Designing a nanobody against an AbiEii/AbiGii family toxin

The target is a bacterial nucleotidyl transferase of the AbiEii/AbiGii toxin family.

Target sequence: MATAFDRLADLLRALNEESVCYILFGGQAVNLHGIPRFTDDIDLFVEPTDENVERLRHALRRLWNDPAIEEIQAVDLRGDYAVIRYGTPDGFPIDLAARIGDAFRFEDVQSETLMVGTVPARVATARMLYRMKRDTMRPIDHADAADLKAKFAINDD

Starting nanobody, numbered sequentially along the chain: QVQLQESGGGLVQPGGSLRLSCIASGRTSSIYEMGWFRQVPGKERTFVSGIPLGTNEQYYVNSVKGRFTISRDRAKNTVYLQMNSLKPEDTAVYYCAASFNGYVPHYWGQGTQVTVSS

Predicted structure:
């Protein structure tokens, strides 16, 4: 049975092999920065071009034979909501975001490379995760923001 | 497109009460959650209270628990913040906020001033 770590690594490997433009964020990214989180969700910022979303669908097809993959379309990432939730056949969700409000578009997200086992991943920086989480309406995000600020000595600005 | 309009701010003595209202208009059917933030000049805007519209759960920052109550009038697309036992440290501009997906808010109101002073 694949672990949550193994599932993340397999997904990221597929994304890399198909040259998908993505940035990992959310709770999994917080874990990779050394702040422990129990999370099943995988959160990906993606560039919302037709070409990149086709590459994304190719990556997902390497992992699952699921017709719902074909419903993932770039046009739905370019709208006001700019988030798609894909429920994988393995029972965990992948949230695909291209924009969060007017605050964060794909090109605005600062990232760095971190390793998930042997798999290199583009991961939102600790400062970027802090900015994404400090202004939500969810207490768990605010706790994450506080932990990130303290651990990485992040200044507000 | 969603527009948020706050009302109900004002000047009140310590221990007093105010009730803030936030009316949402426009494409409101897609709002996932609404809530309140506040900002003291020269400081960052901070979370006060939130209400996911699907579950009607209520969230509060610790400093206001037991004193503030968030509620919703679904028919009027309105969220309220009842503020009781107000303290000078509650003085701030209060902003209504709305989110479509549980991340940072997508829309903000213009803000309403609350001043707690003798």
């Amino acid at each position: 049975m694949a672990t949550a770590f193994d599932r993340l690594a397999d997904l990221l490997r597929a994304l890399n092999e198909e040259s998908v433009c993505y940035i990992l964020f959310g709770g999994q990214a917080v874990n990779l920065h050394g702040i422990p989180r129990f999370t099943d969700d995988i959160d990906l910022f993606v560039e919302p071009t037709d070409e990149n979303v086709e590459r994304l669908r190719h990556a997902l097809r390497r992992l699952w034979n699921d017709p719902a993959i074909e419903e993932i379309q770039a046009v739905d990432l370019r709208g006001d909501y700019a988030v798609i939730r894909y429920g994988t056949p393995d029972g965990f969700p992948i949230d695909l975001a291209a924009r969060i409000g007017d605050a964060f578009r794909f090109e605005d997200v600062q990232s760095e490379t971190l390793m998930v086992g042997t798999v290199p991943a583009r991961v939102a920086t600790a400062r970027m995760l802090y900015r994404m989480k400090r202004d939500t309406m969810r207490p768990i995000d605010h706790a994450d923001a506080a932990d990130l600020k303290a651990k990485f000595a992040i200044n507000d600005d | 497109q969603v527009q948020l309009q706050e009302s109900g701010g004002g000047l009140v003595q310590p221990g007093g009460s105010l009730r803030l209202s936030c009316i949402a208009s426009g494409r409101t059917s897609s709002i996932y959650e609404m809530g309140w933030f506040r900002q003291v000049p020269g400081k960052e805007r901070t979370f006060v209270s939130g209400i996911p519209l699907g579950t009607n759960e209520q969230y509060y920052v610790n400093s206001v628990k037991g004193r503030f109550t968030i509620s919703r009038d679904r028919a009027k697309n309105t969220v309220y913040l009842q503020m009781n036992s107000l303290k000078p440290e509650d003085t701030a501009v209060y902003y209504c906020a709305a989110s479509f997906n549980g991340y940072v808010p997508h829309y903000w109101g213009q803000g309403t001033q609350v001043t707690v002073s003798s």

All structures and binding outcomes here are computed predictions, and none is measured in an assay.

1. Problem: The starting nanobody has no reliable pose, so its contacts are unknown. Which way, if any, do p.Glu33Val and p.Gly35Phe in CDR1, with p.Tyr103Phe in CDR3, move predicted binding? Solution: Downward. All three add hydrophobic character, but the pose remains uncertain and offers no explanation.

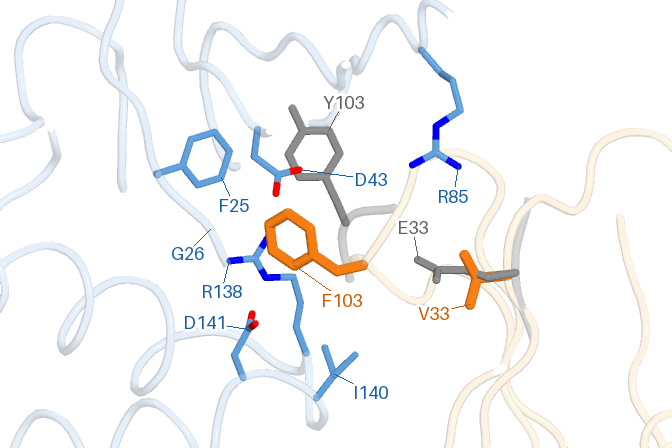
Mutations p.Tyr103Phe and p.Glu33Val near target Phe25, Asp43 and Arg138, with the old binder overlaid on the new pose, old side chains gray, new ones orange and target residues blue. Dashes in these pictures mark polar contacts in a single prediction; the text follows the consensus of the predictions, so the two can differ.

2. Problem: Does p.Pro105Gly, at a CDR3 position with no known partner, make predicted binding tighter, looser or the same? Solution: Looser. No dependable pose emerges. Glycine may leave the loop too flexible.

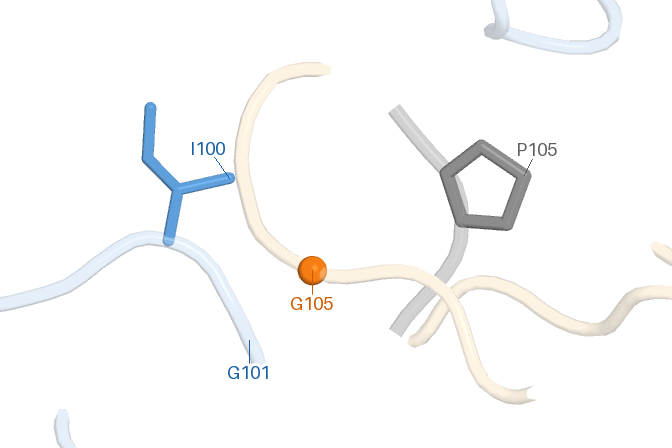
Mutation p.Pro105Gly near target Ile100 and Gly101, with the old binder overlaid.

3. Problem: With p.Gly35Asp in CDR1 and p.Phe100Trp and p.Val104Leu in CDR3, is the still unplaced nanobody predicted to hold on as well as before? Solution: No, less well. The added charge and bulk bring no trustworthy contacts, and their effects cannot be separated.

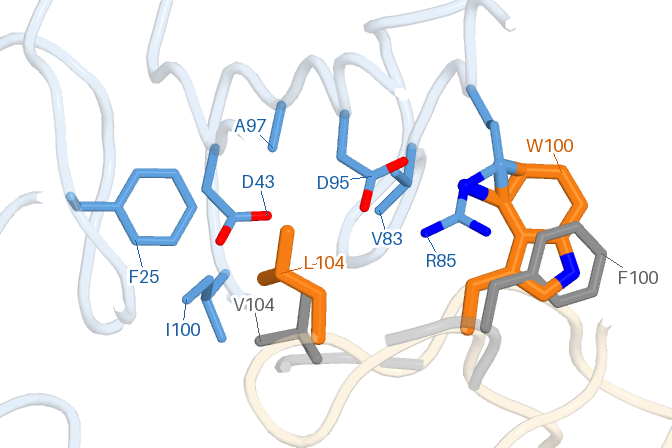
Mutations p.Val104Leu and p.Phe100Trp near target Phe25, Val83 and Ile100, with the old binder overlaid.

4. Problem: The nanobody's Ser30 in CDR1 has no established contact. Does p.Ser30Leu compromise predicted binding? Solution: Yes. Leucine replaces a small polar group with a greasy one, but without a settled pose the cause is unclear.

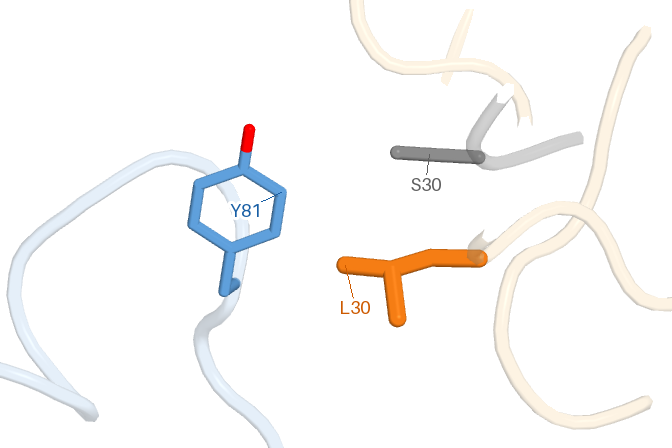
Mutation p.Ser30Leu near target Tyr81.

5. Problem: Do p.Ala98Tyr, p.Val104Leu and p.Pro105Glu, all at CDR3 positions without known contacts, give the target a stronger predicted partner? Solution: No, a weaker one. The placement stays uncertain, so no single mutation can be blamed.

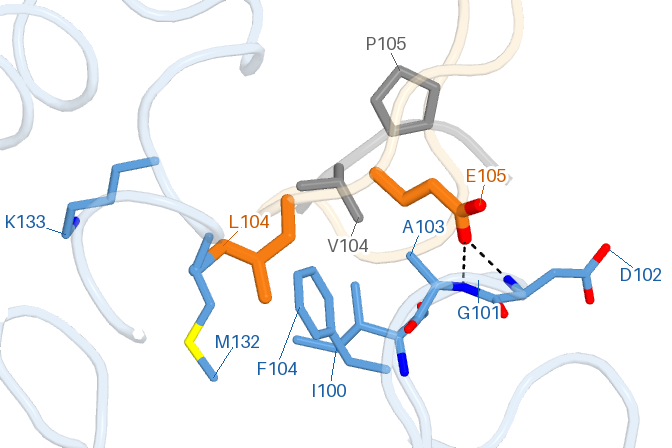
Mutations p.Val104Leu and p.Pro105Glu near target Ile100, Met132 and Lys133.

6. Problem: In what direction do p.Ser30Ile in CDR1 and p.Ser99Leu and p.Phe100Tyr in CDR3, again without known partners, shift predicted binding? Solution: Downward. These larger side chains yield no credible pose, and the starting sequence remains the best design so far.

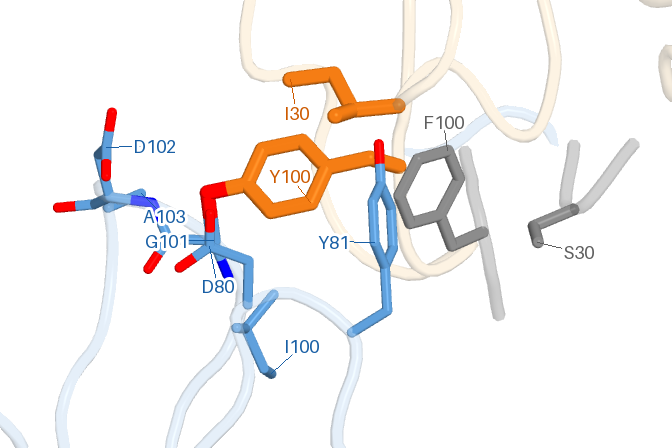
Mutations p.Phe100Tyr and p.Ser30Ile near target Asp80, Tyr81 and Ile100.

7. Problem: The nanobody's Val104 in CDR3 has no reliable contact. Is predicted binding tighter, looser or the same with p.Val104Ala? Solution: Tighter, and the mutation is kept. A credible pose appears, with Ala104 against target Asp135. A smaller side chain probably lets the loop settle against the surface.

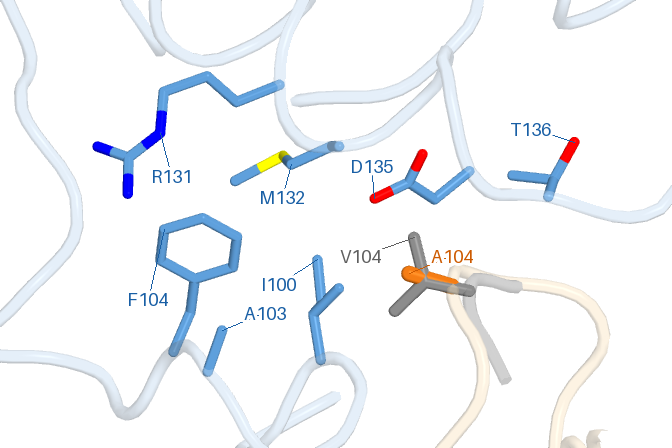
Mutation p.Val104Ala near target Met132, Asp135 and Thr136.

8. Problem: The nanobody's Pro52 and Gly54 in CDR2 make no consistent contact, while Gly102 in CDR3 grazes target Thr136 and Arg138. With p.Pro52Glu, p.Gly54Asn and p.Gly102Lys, is it predicted to hold on as well? Solution: Yes, even better, and all three are kept. Glu52 forms a salt bridge with target Arg138, Lys102 forms one with target Asp95, and Asn54 finds no lasting partner. Nanobody Ser30, Tyr32 and Phe47 also gain contacts with target Asp80, Tyr81 and Pro139, respectively. Complementary charges plausibly help, though no mutation is tested alone.

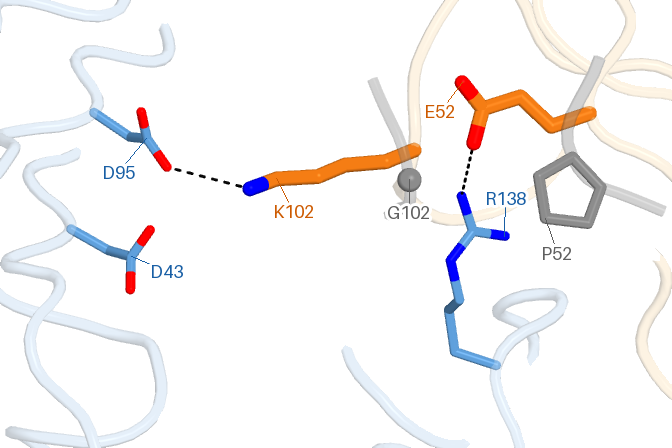
Mutations p.Gly102Lys and p.Pro52Glu near target Asp43, Asp95 and Arg138.

9. Problem: The nanobody's Tyr103 in CDR3 rests on target Phe25, Val83, Ala97 and Ile100. Does p.Tyr103Met compromise predicted binding? Solution: Yes, and it is discarded. Methionine retains only Phe25 and Ile100, and several nanobody contacts with target Asp80 and Tyr81 disappear, although its Phe100 gains one with Tyr81. A flexible chain seems to cover this hydrophobic patch less well than a broad ring.

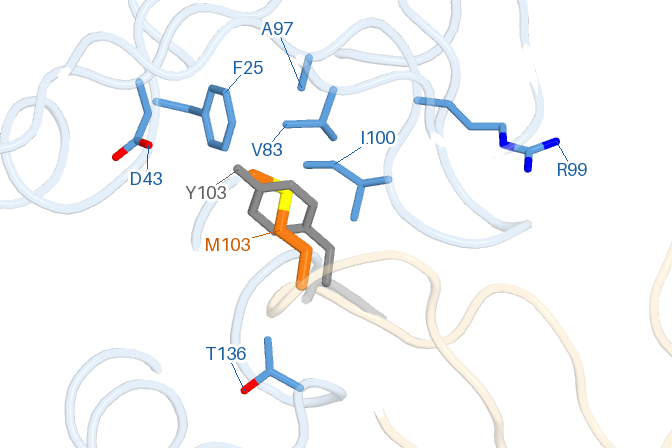
Mutation p.Tyr103Met near target Phe25, Val83, Ala97 and Ile100.

10. Problem: The nanobody's Pro105 in CDR3 lies against target Asp135. Does p.Pro105Ile make a stronger predicted partner than the best design so far? Solution: Yes, and it carries forward. Ile105 meets target Met137, a natural hydrophobic match. Nanobody Lys102 and Tyr103 now reach target Asp43, and its Phe100 meets target Tyr81, while CDR1 loses contacts with target Asp80 and Tyr81. Better seating of CDR3 apparently outweighs those losses.

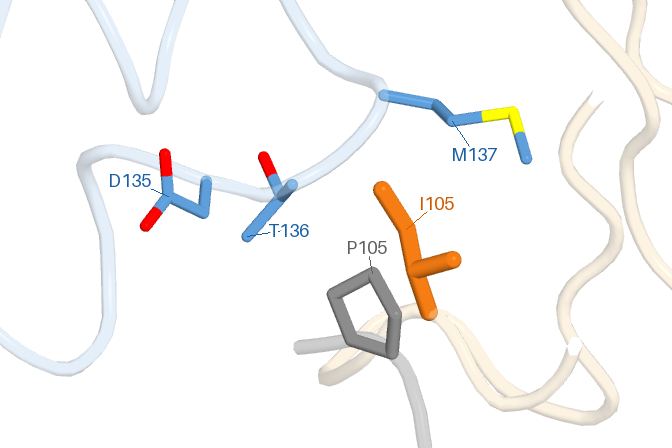
Mutation p.Pro105Ile near target Asp135, Thr136 and Met137.

11. Problem: With nanobody Ile105 resting on target Met137, which way does p.Ile105Tyr move predicted binding? Solution: Sharply downward, so isoleucine stays. The model can no longer place the nanobody with confidence. The long, rigid ring may not fit where a compact aliphatic group does.

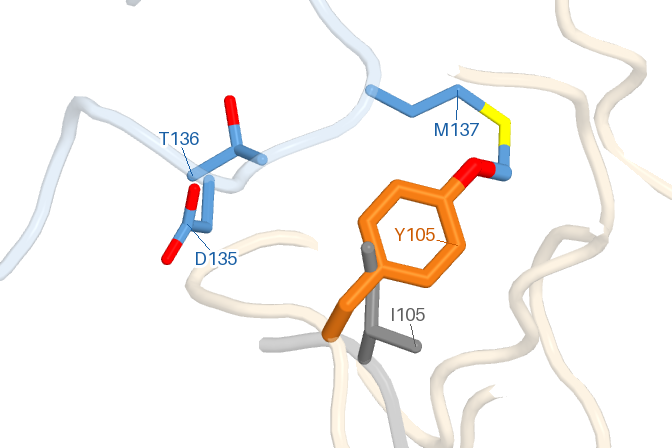
Mutation p.Ile105Tyr near target Asp135, Thr136 and Met137.

12. Problem: The nanobody's Asn56 in CDR2 has no steady partner. In CDR3, Tyr103 covers its hydrophobic patch and hydrogen-bonds to target Asp43, while His106 touches target Tyr81. Do p.Asn56Gly, p.Tyr103Phe and p.His106Arg tighten, loosen or preserve predicted binding? Solution: They loosen it greatly and are dropped. Phe103 loses the hydrogen bond and its contact with target Ala97. Arg106 gains a hydrogen bond to target Tyr81 as nanobody Tyr107 loses one, and Gly56 remains out of contact. The missing hydroxyl may matter, but these contacts hardly explain so large a fall.

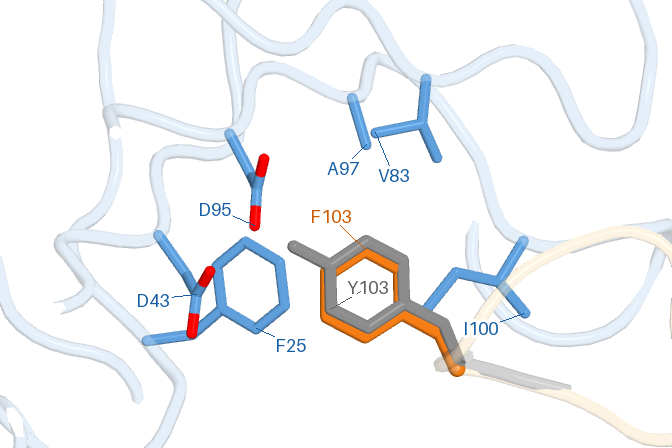
Mutation p.Tyr103Phe near target Phe25, Asp43, Val83 and Ile100.

13. Problem: Now that nanobody Tyr103 bonds to target Asp43 as well as covering the hydrophobic patch, is a p.Tyr103Met variant predicted to hold on as well? Solution: No, far less well, so tyrosine stays. Met103 touches target Phe25, Val83 and Asp95 but gives up Asp43, Ala97 and Ile100. Nanobody Lys102 also loses its salt bridge to Asp43, suggesting that the tyrosine helps position its neighbor.

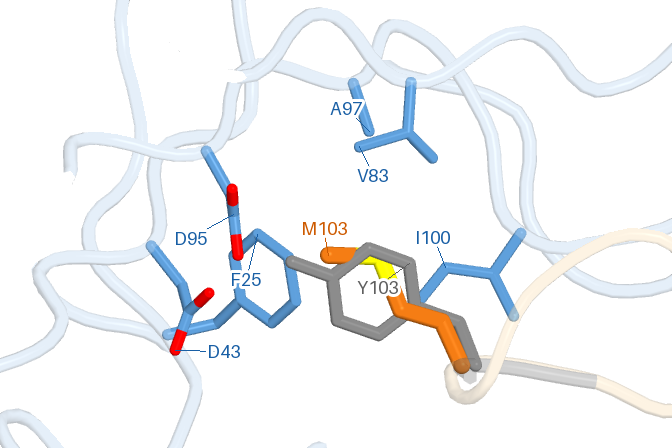
Mutation p.Tyr103Met near target Phe25, Asp43, Val83 and Asp95.

14. Problem: In the nanobody's CDR3, Phe100 and His106 lean on target Tyr81, and Tyr103 bonds to target Asp43. Do p.Phe100Glu, p.Tyr103Phe and p.His106Arg compromise predicted binding? Solution: No, it stays about level, and the candidate is not adopted. Glu100 only brushes Tyr81, Arg106 lies against it, and Phe103 keeps most packing without the hydrogen bond. Nanobody Phe37 gains contact with target Met137, while its Glu44 comes unfavorably near target Asp135. Since candidate 12 shares the mutations at 103 and 106, that pair does not invariably cause a large loss.

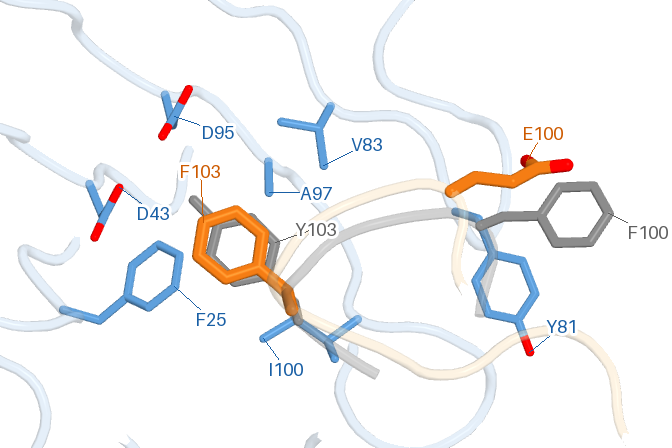
Mutations p.Tyr103Phe and p.Phe100Glu near target Phe25, Asp43 and Tyr81.

15. Problem: The nanobody's Tyr59 in CDR2 lies on target Arg138 and Pro139, and its Phe100 and His106 on target Tyr81. Do p.Tyr59Trp, p.Phe100Glu and p.His106Arg give a stronger predicted partner? Solution: Yes, and all three are kept. Trp59 has the same partners, perhaps covering them better with its larger ring. Glu100 scarcely reaches Tyr81, but nanobody Arg106 and Ala104 pack there, while its Tyr107 loses a hydrogen bond to that residue. The edge over candidate 14 could come from gaining Trp59, retaining Tyr103, or both.

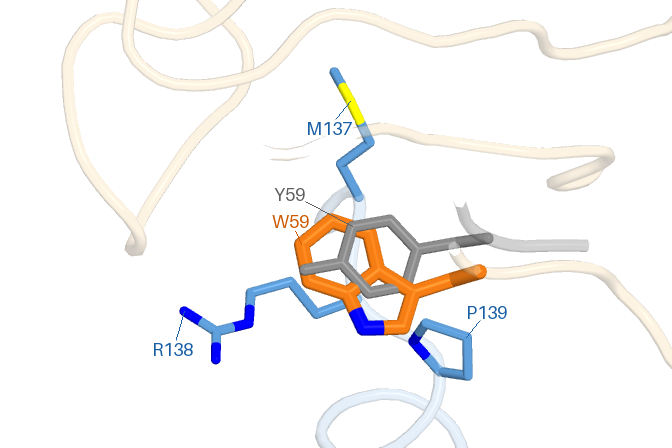
Mutation p.Tyr59Trp near target Met137, Arg138 and Pro139.

16. Problem: In the nanobody's CDR3, Ala98 grazes target Met137, Tyr103 contacts target Phe25, Asp43, Val83 and Ile100, and Arg106 rests on target Tyr81. Where do p.Ala98Gln, p.Tyr103Asn and p.Arg106Glu send predicted binding? Solution: Far downward, and none is kept. Gln98 still only skims Met137, Asn103 retains just Phe25, and Glu106 leaves Tyr81. Nanobody Asn101 and Ala104 also lose Tyr81, and its Phe47 loses target Pro139. Giving up the aromatic anchor probably contributes, as may the charge reversal.

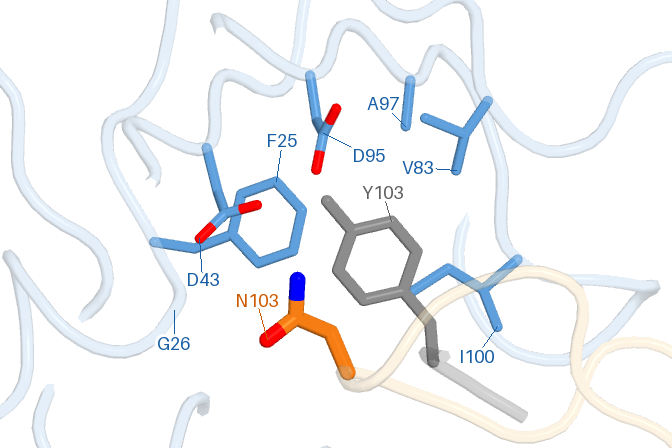
Mutation p.Tyr103Asn near target Phe25, Asp43, Val83 and Ile100.

17. Problem: The nanobody's Ser99 brushes target Met137, its Ile105 packs there, and its Tyr103 occupies the patch around target Phe25. Is predicted binding tighter, looser or the same with the CDR3 mutations p.Ser99Lys, p.Tyr103Arg and p.Ile105Val? Solution: Much looser, and they are discarded. No reliable pose survives. Putting charges beside hydrophobic surfaces while shortening residue 105 could be responsible, but the effects cannot be disentangled.

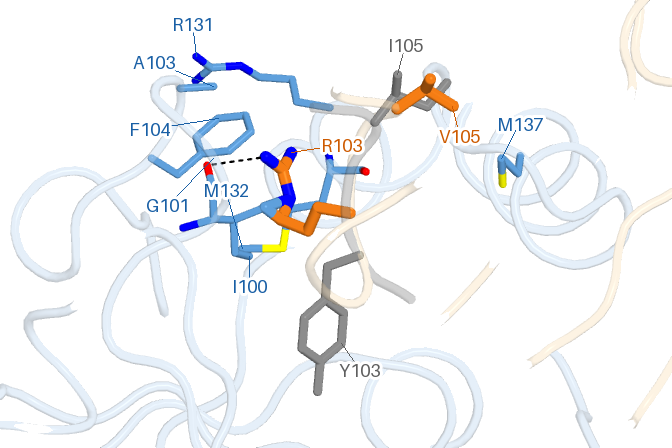
Mutations p.Tyr103Arg and p.Ile105Val near target Ile100, Met132 and Met137.

The best design overall is candidate 15, with a confidently modelled interface and far better predicted binding than the start. It carries p.Pro52Glu, p.Gly54Asn, p.Tyr59Trp, p.Phe100Glu, p.Gly102Lys, p.Val104Ala, p.Pro105Ile and p.His106Arg.

Final sequence: QVQLQESGGGLVQPGGSLRLSCIASGRTSSIYEMGWFRQVPGKERTFVSGIELNTNEQWYVNSVKGRFTISRDRAKNTVYLQMNSLKPEDTAVYYCAASENKYAIRYWGQGTQVTVSS

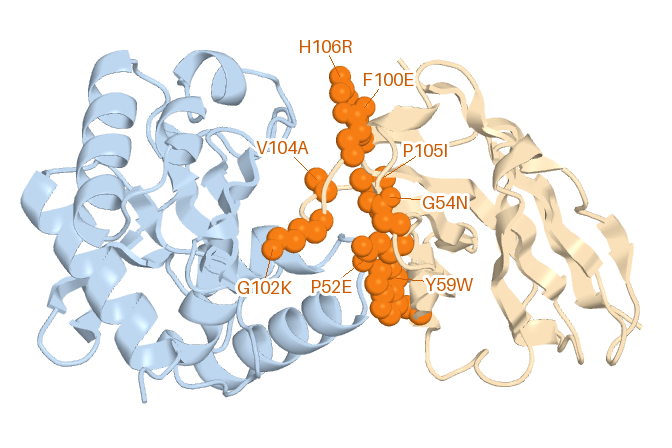
The final complex, with the target pale blue, the nanobody pale orange and side chains that differ from the start as orange spheres.

The predictions favor a CDR3 that combines charge pairing with close packing. Nanobody Lys102 pairs with target Asp41, Asp43 and Asp95, despite nearby target Arg85. Position 103 does best as tyrosine, covering target Phe25, Val83 and Ile100 and hydrogen-bonding to Asp43. A small alanine at 104 and arginine at 106 sit against target Tyr81, whose backbone bonds to nanobody Asn101. Isoleucine at 105 suits target Met137.

Outside CDR3, the favored design meets the target's Met137–Pro139 loop with aromatic Phe37, Phe47 and Trp59, while its Glu33 supplies the final salt bridge to target Arg138. The predictions argue most clearly against methionine at nanobody position 103 and tyrosine at 105. Asparagine or arginine at 103 and leucine at 104 also look unfavorable, though they are tested only alongside other mutations.